# Mutating a minibinder against a Ligilactobacillus L,D-TPase

The target is an L,D-TPase catalytic domain-containing protein from Ligilactobacillus.

Target sequence: MVSLNKLRSYATQIANPTHKTAANKNNNHQKQDTHTTTSNSVVDWRGPSENKPYPDVNKYPNMWVKVSTTDRRVYLMDGKKVLYTMLCSPGAKGQETPKGTFEIQPERGDNFFNQGSGEGANYWVSFKDHGIYLFHSVPVDKDGNYNEQEAKELGKSSNSHGCVRLSVSDAKWFYKNIKTGTKVVIE

Starting binder: MEEIIKEIFRRLKIDVPISPEFLEAGEKFIEENPELVLDFLEGKIDEEEFLRKFGKLHRKYYPAKI

Here is the predicted structure of the unmutated complex.
């Protein structure tokens, strides 16, 4: 209670200062990402994207992450070599996943849920704006059940609101293993 | 309260525009965590400590993209 009154006083002081701060500009790259794959193959959105082990991040200290919004794939990279390929669904047209070079941020967690939209996800890892833009699983509802309609589109359509959706297994591995500071390039 | 939310975003270098949804979430965050916010604004905790606590509270208040 006392702290709220001090905050209101602080807000008054902020409203009347000569305060300057450099702001980072989000560069929105305009590409056609709404193309839906016409494949009839069933997507295993629960399991790993490849039938091989995930790479050992300790063996690849310079591992980096490439996201292709056109391919709808995440590539775990060592230099120019692709170590592992994951299915993903990036942002839809008008809600594009930000393109550019980023680093994995410290913010991550087992799950989240957006009250306003009624959607959430598991195994989230931040890459931009401290928990706003994420890698995470295919989405869940308020009860924690996966949205199977959207999950079946993994790797086939760009249907997110800006985050990079992964299979459940891939998201869990990414969450547990990809380190803070890992370079992320989104194209 | 908007001024406080803008100041927090500015210090954290968050460049997402403050929508009505973010404003509402930010007001709830400040109202429920006034000492954390005050400690940050007064410099008693730095950005790293604030982000560590903010990350734990994120799913309760601020919407993520999804």
């Amino acid at each position: 209670m006392v702290s709220l009154n001090k905050l209101r006083s602080y807000a008054t002081q902020i409203a009347n200062p000569t305060h300057k701060t450099a702001a980072n500009k989000n560069n929105n790259h305009q590409k056609q990402d709404t193309h839906t794959t016409t494949s009839n193959s069933v997507v295993d959105w629960r399991g790993p994207s490849e039938n091989k082990p995930y790479p050992d991040v300790n063996k690849y200290p310079n591992m980096w992450v490439k996201v292709s919004t056109t391919d709808r794939r995440v590539y775990l990279m060592d230099g120019k070599k692709v170590l592992y390929t994951m299915l993903c669904s990036p942002g839809a047209k008008g809600q594009e996943t930000p393109k550019g070079t980023f680093e994995i941020q410290p913010e991550r967690g087992d799950n989240f849920f957006n009250q306003g939209s009624g959607e959430g996800a598991n195994y989230w890892v931040s890459f931009k704006d401290h928990g706003i833009y994420l890698f995470h699983s295919v989405p869940v509802d308020k009860d924690g059940n996966y949205n199977e309609q959207e999950a079946k589109e993994l790797g086939k359509s760009s249907n997110s609101h800006g985050c990079v959706r992964l299979s459940v297994s891939d998201a869990k591995w990414f969450y547990k293993n990809i380190k803070t500071g890992t370079k992320v390039v989104i194209e | 309260m908007e001024e406080i939310i803008k100041e927090i975003f500015r210090r954290l270098k968050i460049d997402v525009p403050i929508s009505p949804e973010f404003l509402e979430a930010g007001e709830k965050f400040i109202e429920e965590n006034p000492e954390l916010v005050l400690d940050f604004l007064e410099g008693k905790i730095d950005e790293e400590e604030f982000l560590r606590k903010f990350g734990k509270l994120h799913r309760k208040y601020y919407p993520a993209k999804i």

All structures and changes in binding described here are computed, not measured.

## Step 1: A64G

Once A64G is introduced, the binder is predicted to become weaker. Ala64, in the binder's C-terminal loop, packs against target Phe112, Ile132 and Leu134, and its backbone hydrogen-bonds to Asn114. The glycine variant cannot be placed reliably on the target. Glycine removes a methyl group from this hydrophobic patch and loosens the backbone, either of which could matter. The starting design remains the reference, the best design so far.

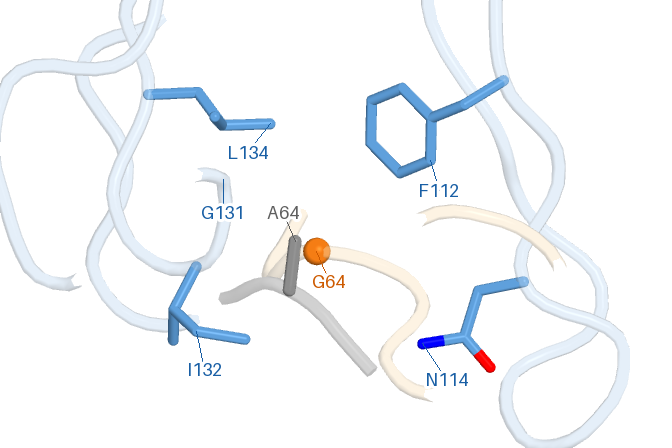
A64G beside target Phe112, Asn114, Ile132 and Leu134, with the old side chain gray, the new one orange and the target blue. Dashes in these pictures mark polar contacts in a single prediction; a bond that most other predictions lack is treated as absent in the text.

## Step 2: L38K + H58F

In the model, L38K + H58F is a gain for binding. In binder helix 3, Leu38 packs against target Ser3, Lys6 and Leu7, whereas Lys38 only grazes Ala11 and Ile14. In helix 4, Phe58 lies against target Gly131, as histidine did. The binder shifts, losing helix 1 contacts but gaining backbone hydrogen bonds from Lys65 to target Gly162 and Cys163, and from Ile66 to Arg165. Firmer anchoring of this tail may explain the gain, though neither mutation can be credited alone. Both enter the reference.

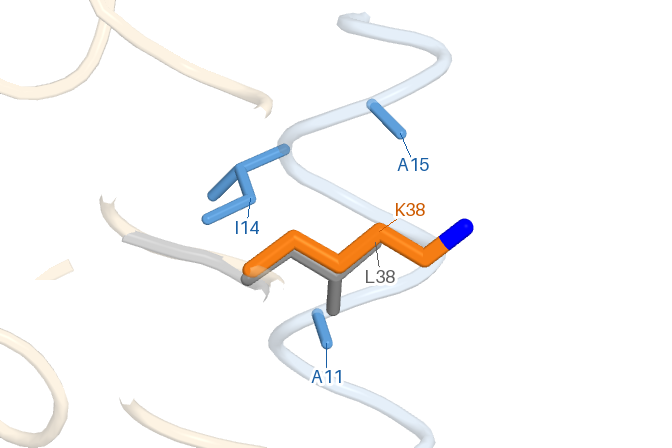
L38K near target Ala11, Ile14 and Ala15, with the old binder laid onto the new pose.

## Step 3: S19L

S19L probably makes a worse binder, according to the prediction. Neither serine nor leucine at this binder loop position keeps steady contact with the target, so the contacts do not explain the loss. Ser19 stays.

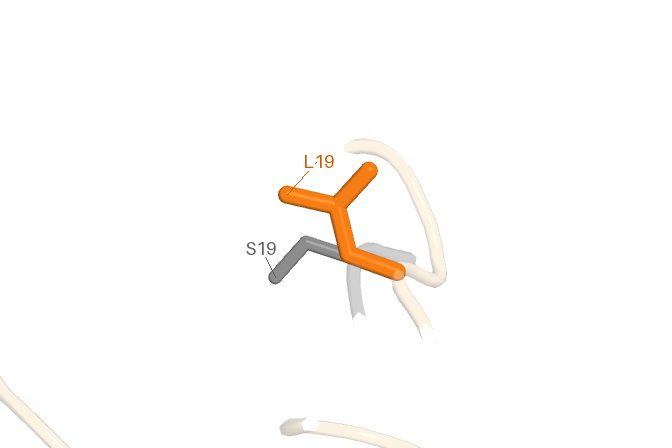
S19L, with no target residue close enough to draw.

## Step 4: E3V + I14E + K65R

With E3V + I14E + K65R in place, predicted binding becomes far weaker. In the reference, Glu3 of helix 1 touches target Tyr10, and the loop residue Ile14 rests on target Asp129. Binder Lys65 packs against Ile132, Tyr133, His161 and Gly162. No dependable complex emerges for the variant. A glutamate beside Asp129 could be repelled, and arginine may fit the lysine site poorly, but these effects cannot be separated. None of the mutations is kept.

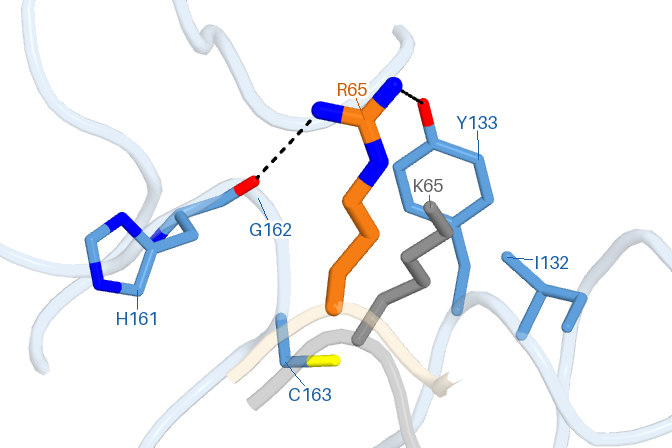
K65R among target Ile132, Tyr133, His161, Gly162 and Cys163.

## Step 5: K13E + L51D + I66T

As modelled, K13E + L51D + I66T is a large loss for binding. The binder's loop residue Lys13 skims target Asp129, Leu51 in helix 4 packs on His130, and Ile66 lies against Phe112, Glu119, Gly120 and His136. The variant has no reliable placement. It reverses a charge near Asp129 and makes nonpolar side chains polar, and any of these changes could contribute. The reference stands.

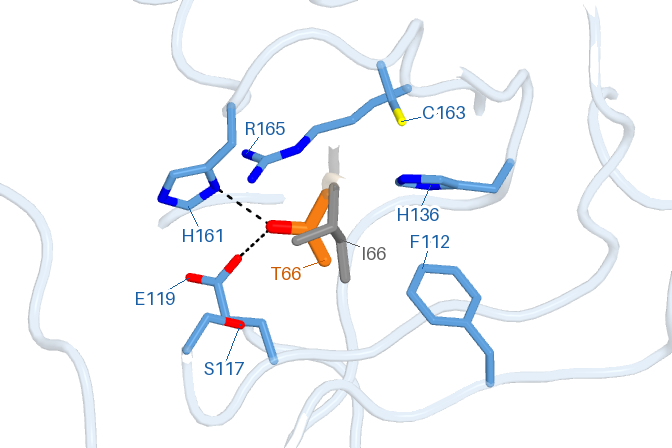
I66T near target Phe112, Glu119, His136 and Arg165.

## Step 6: V16A

The prediction marks V16A as a far better binder. Val16, in the loop after binder helix 1, packs against target Asp129 and Ile132, which the smaller alanine only brushes. The binder repositions, and its Leu12 backbone gains a hydrogen bond to target His130, while the contacts from binder Ile14 to Asp129 and Lys65 to Gly162 disappear. Trimming the branched side chain plausibly lets the loop settle more comfortably: more side-chain contact is not always better. V16A joins the reference.

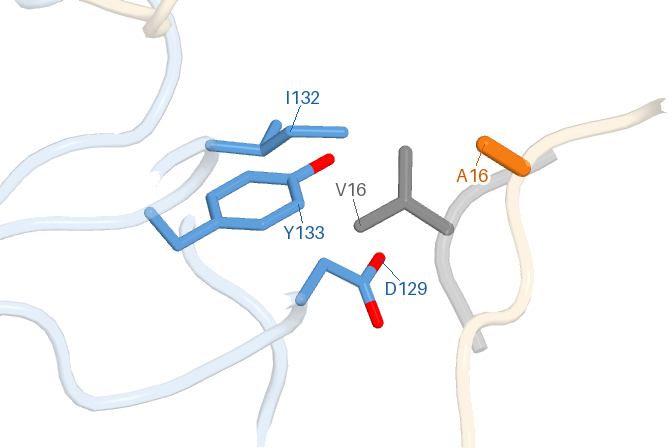
V16A beside target Asp129, Ile132 and Tyr133.

## Step 7: E49K

Once E49K is introduced, the binder is expected to be neither tighter nor weaker. This helix 4 position has no lasting target contact with either charge, consistent with the neutral result. The pose moves and binder Lys65 regains packing on target Gly162, without evident benefit. The reference is unchanged.

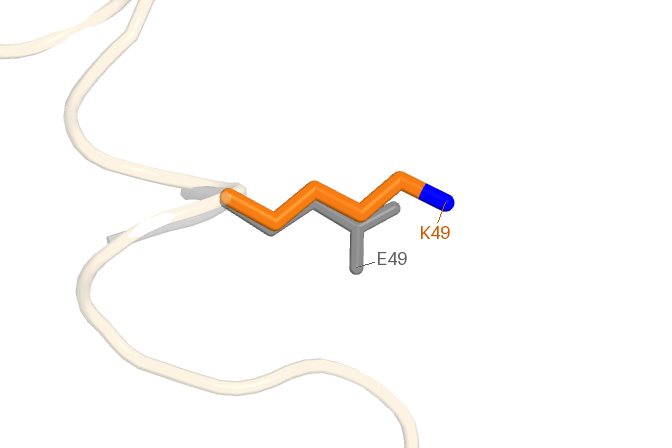
E49K, with no target residue near enough to show.

## Step 8: S19L + E49K + I66L

By the calculation, S19L + E49K + I66L is a gain for binding. Binder positions 19 and 49 still make no steady target contact. Ile66 packs on target Phe112, Asn114 and Glu119 and hydrogen-bonds to His161 through its backbone. Leu66 instead packs on Phe112, Glu119, Gly120 and His136, with a backbone bond to Arg165. In the shifted pose, binder Lys65 bonds to the Gly162 and Cys163 backbones again, while Ala64 loses its bond to Asn114.

Moving the side-chain branch one carbon outward may suit this site. The earlier results for S19L and E49K also point toward I66L, although it is not tested alone. All three mutations carry forward.

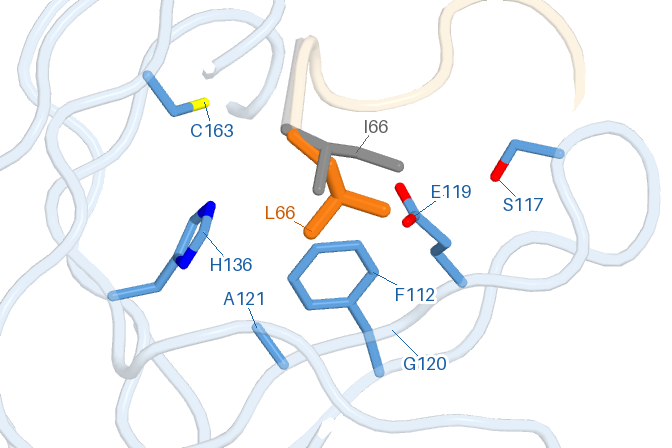
I66L among target Phe112, Glu119, Gly120 and His136.

## Step 9: L66Q

L66Q is predicted to give a worse binder. At the binder's C-terminus, Gln66 hydrogen-bonds to target Ser117 and makes backbone bonds along Ser160 to Cys163. However, leucine's contacts with Gly120, His136 and Arg165 vanish, as do the bonds from binder Lys65 to Gly162 and Cys163. The new bonds apparently fail to repay the lost packing and the cost of stripping water from an amide. Leu66 stays.

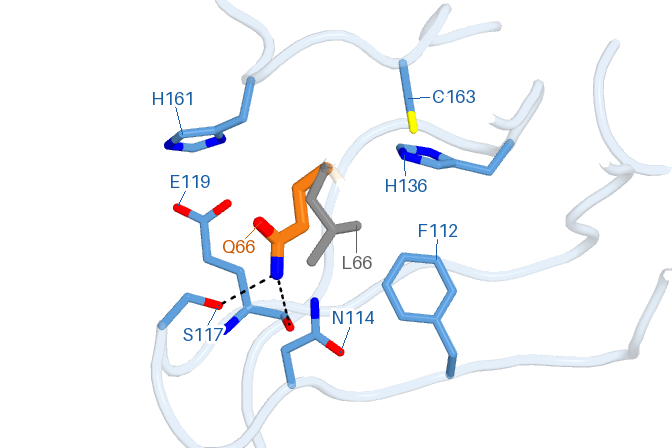
L66Q near target Phe112, Ser117, His136 and His161.

## Step 10: E35K + L66M

After E35K + L66M, the modelled binder becomes weaker. Glu35 in binder helix 3 hydrogen-bonds to the backbone of target Met1 and Val2; lysine, which cannot accept such bonds, loses contact. Met66 keeps the packing on target Phe112, Glu119 and Gly120 but gives up His136 and Arg165, and binder Lys65 loses its bonds to Gly162 and Cys163. Either site could be responsible, and neither mutation is retained.

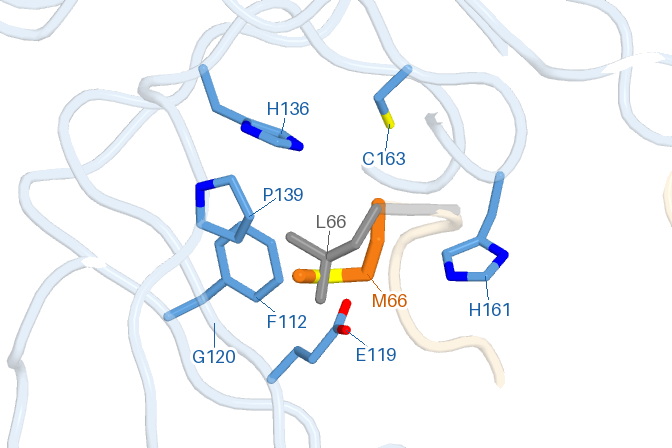
L66M near target Phe112, Glu119, Gly120 and His161.

## Step 11: P34I + L41R + L66H

Computationally, P34I + L41R + L66H is a large loss for binding. In binder helix 3, Pro34 touches target Val2, and Leu41 packs against Tyr10 and Ile14. The variant yields no trustworthy pose. Arginine brings charge to a hydrophobic contact, and histidine puts a polar ring into the Leu66 site beside target Phe112. Both are plausible causes, as is the loss of proline. The reference holds.

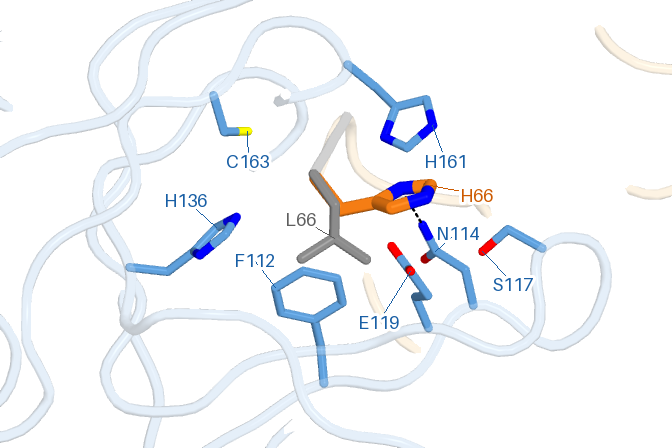
L66H near target Phe112, Glu119, His136 and His161.

## Step 12: L41E + E47M + F58T

The model rates L41E + E47M + F58T a far worse binder. Leu41 in binder helix 3 packs on target Tyr10 and Ile14, while in helix 4, Glu47 grazes His130 and Phe58 packs on Ile132. None of their replacements keeps steady contact. The binder shifts, and Lys65 loses its bonds to target Gly162 and Cys163. Lost hydrophobic packing at positions 41 and 58 is a likely explanation, though neither is isolated. The mutations are discarded.

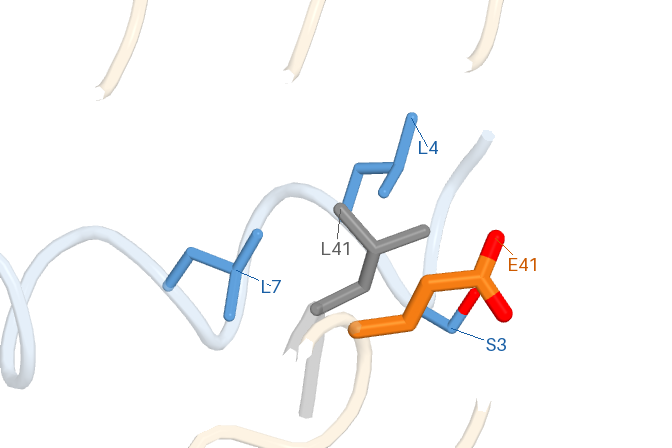
L41E near target Ser3, Leu4 and Leu7, with the old binder laid onto the new pose.

## Step 13: E7N + E31I + E35D

Once E7N + E31I + E35D is introduced, predicted binding weakens. Binder Glu7 (helix 1) touches target Ile14, Glu31 (helix 2) touches Leu4, and Glu35 (helix 3) bonds to Met1 and Val2. All these contacts lapse, and the tail loses its hold on target His136, Gly162 and Cys163. Asp35 preserves the charge but is shorter, suggesting that reach matters, although its share of the loss is unknown. The glutamates stay.

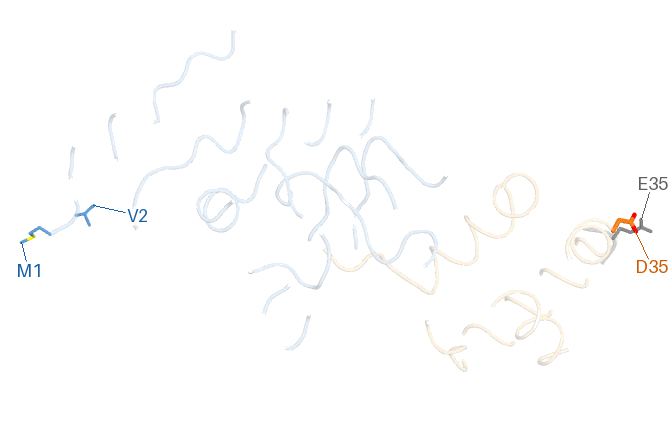
E35D beside target Met1 and Val2.

## Step 14: D15A + P63A

In the prediction, D15A + P63A is a large loss for binding. The binder's loop residue Asp15 forms a salt bridge with target Lys128 and a backbone bond to Asp129, despite sharing the latter's charge. Pro63, in the tail, lightly touches target Asn114, Gly131 and Ile132. The variant's position on the target is uncertain. Losing the salt bridge, proline's rigidity or both may outweigh any relief of repulsion. The reference is retained.

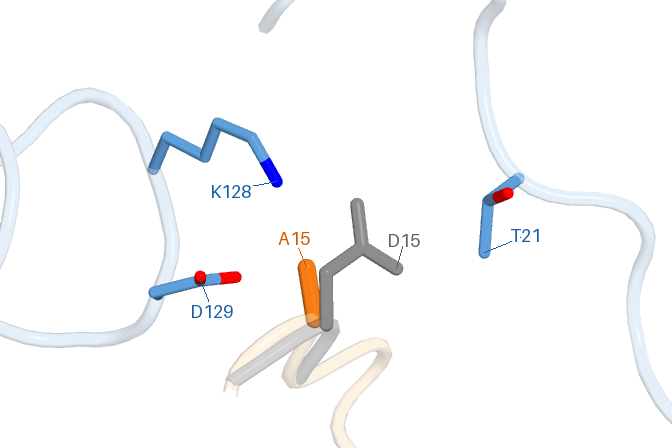
D15A near target Thr21, Lys128 and Asp129, with the variant laid onto the earlier design's pose.

## Step 15: F58H + A64P + L66I

F58H + A64P + L66I comes out as a worse binder in the model. In helix 4, His58 trades phenylalanine's packing on target Ile132 for contact with His130 and a bond to the Asp129 backbone. In the tail, Pro64 keeps alanine's packing on Phe112 and Leu134 and adds a backbone bond to Asn114. Ile66 bonds to His161 but loses Gly120, His136 and Arg165, while binder Lys65 releases Gly162 and Cys163. New polar bonds again seem not to offset the losses, and no mutation is kept.

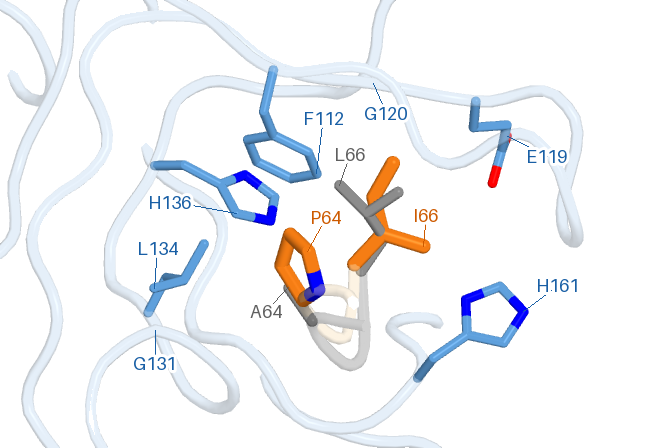
L66I and A64P near target Phe112, Glu119, Leu134 and His161.

## Step 16: Y62H

With Y62H introduced, the binder is predicted to become weaker. Both rings at this tail position pack on target Ile132. Farther along, binder Ala64 and Leu66 gain bonds to Asn114 and His161, but Leu66 leaves His136, and Lys65 loses its bonds to Gly162 and Cys163. The larger tyrosine may position the tail better, so it stays.

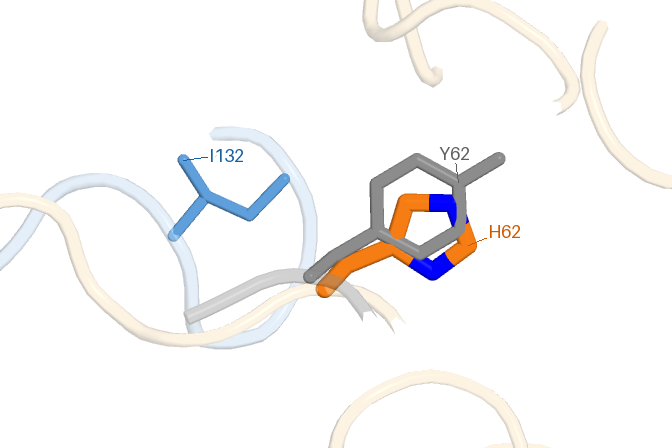
Y62H beside target Ile132.

## The resulting design

The best design comes from step 8 and carries V16A + S19L + L38K + E49K + H58F + I66L. Its interface is modelled with confidence, and it is predicted to bind far better than the starting design.

Final binder: MEEIIKEIFRRLKIDAPILPEFLEAGEKFIEENPELVKDFLEGKIDEEKFLRKFGKLFRKYYPAKL

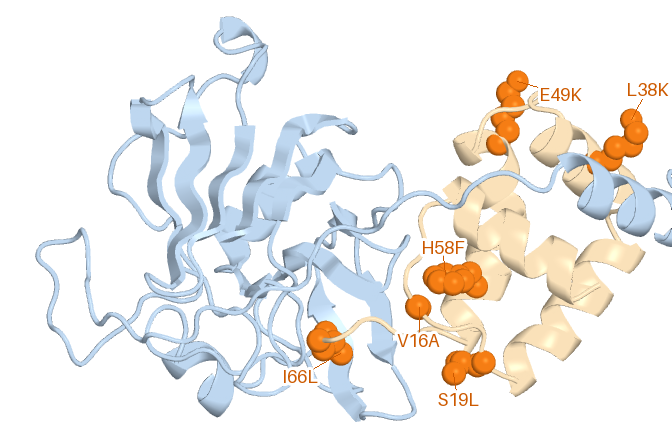
The whole final complex, with the target pale blue, the binder pale orange and side chains that differ from the start as orange spheres.

## What this target wants

The predictions favor a closely fitted binder tail: tyrosine at 62 against target Ile132, alanine at 64 against Phe112 and Leu134, and leucine at 66 between Phe112 and His136. Binder Lys65 bonds through its backbone to target Ile132, Gly162 and Cys163. Loss of the Gly162 and Cys163 bonds often accompanies weaker predicted binding, although V16A improves the design while giving up the former.

Near target Asp129 and Ile132, the predictions favor alanine over valine at binder position 16. With less certainty, because the mutations come in groups, they favor hydrophobic Leu41, Leu51 and Phe58 on the binder, its Asp15 opposite target Lys128, and its long, acidic Glu35 at the target's N-terminus.

They argue against glycine at binder position 64, histidine at 62 and glutamine at 66. More tentatively, they disfavor added negative charge near target Asp129 and trading hydrophobic packing for charges or extra hydrogen bonds.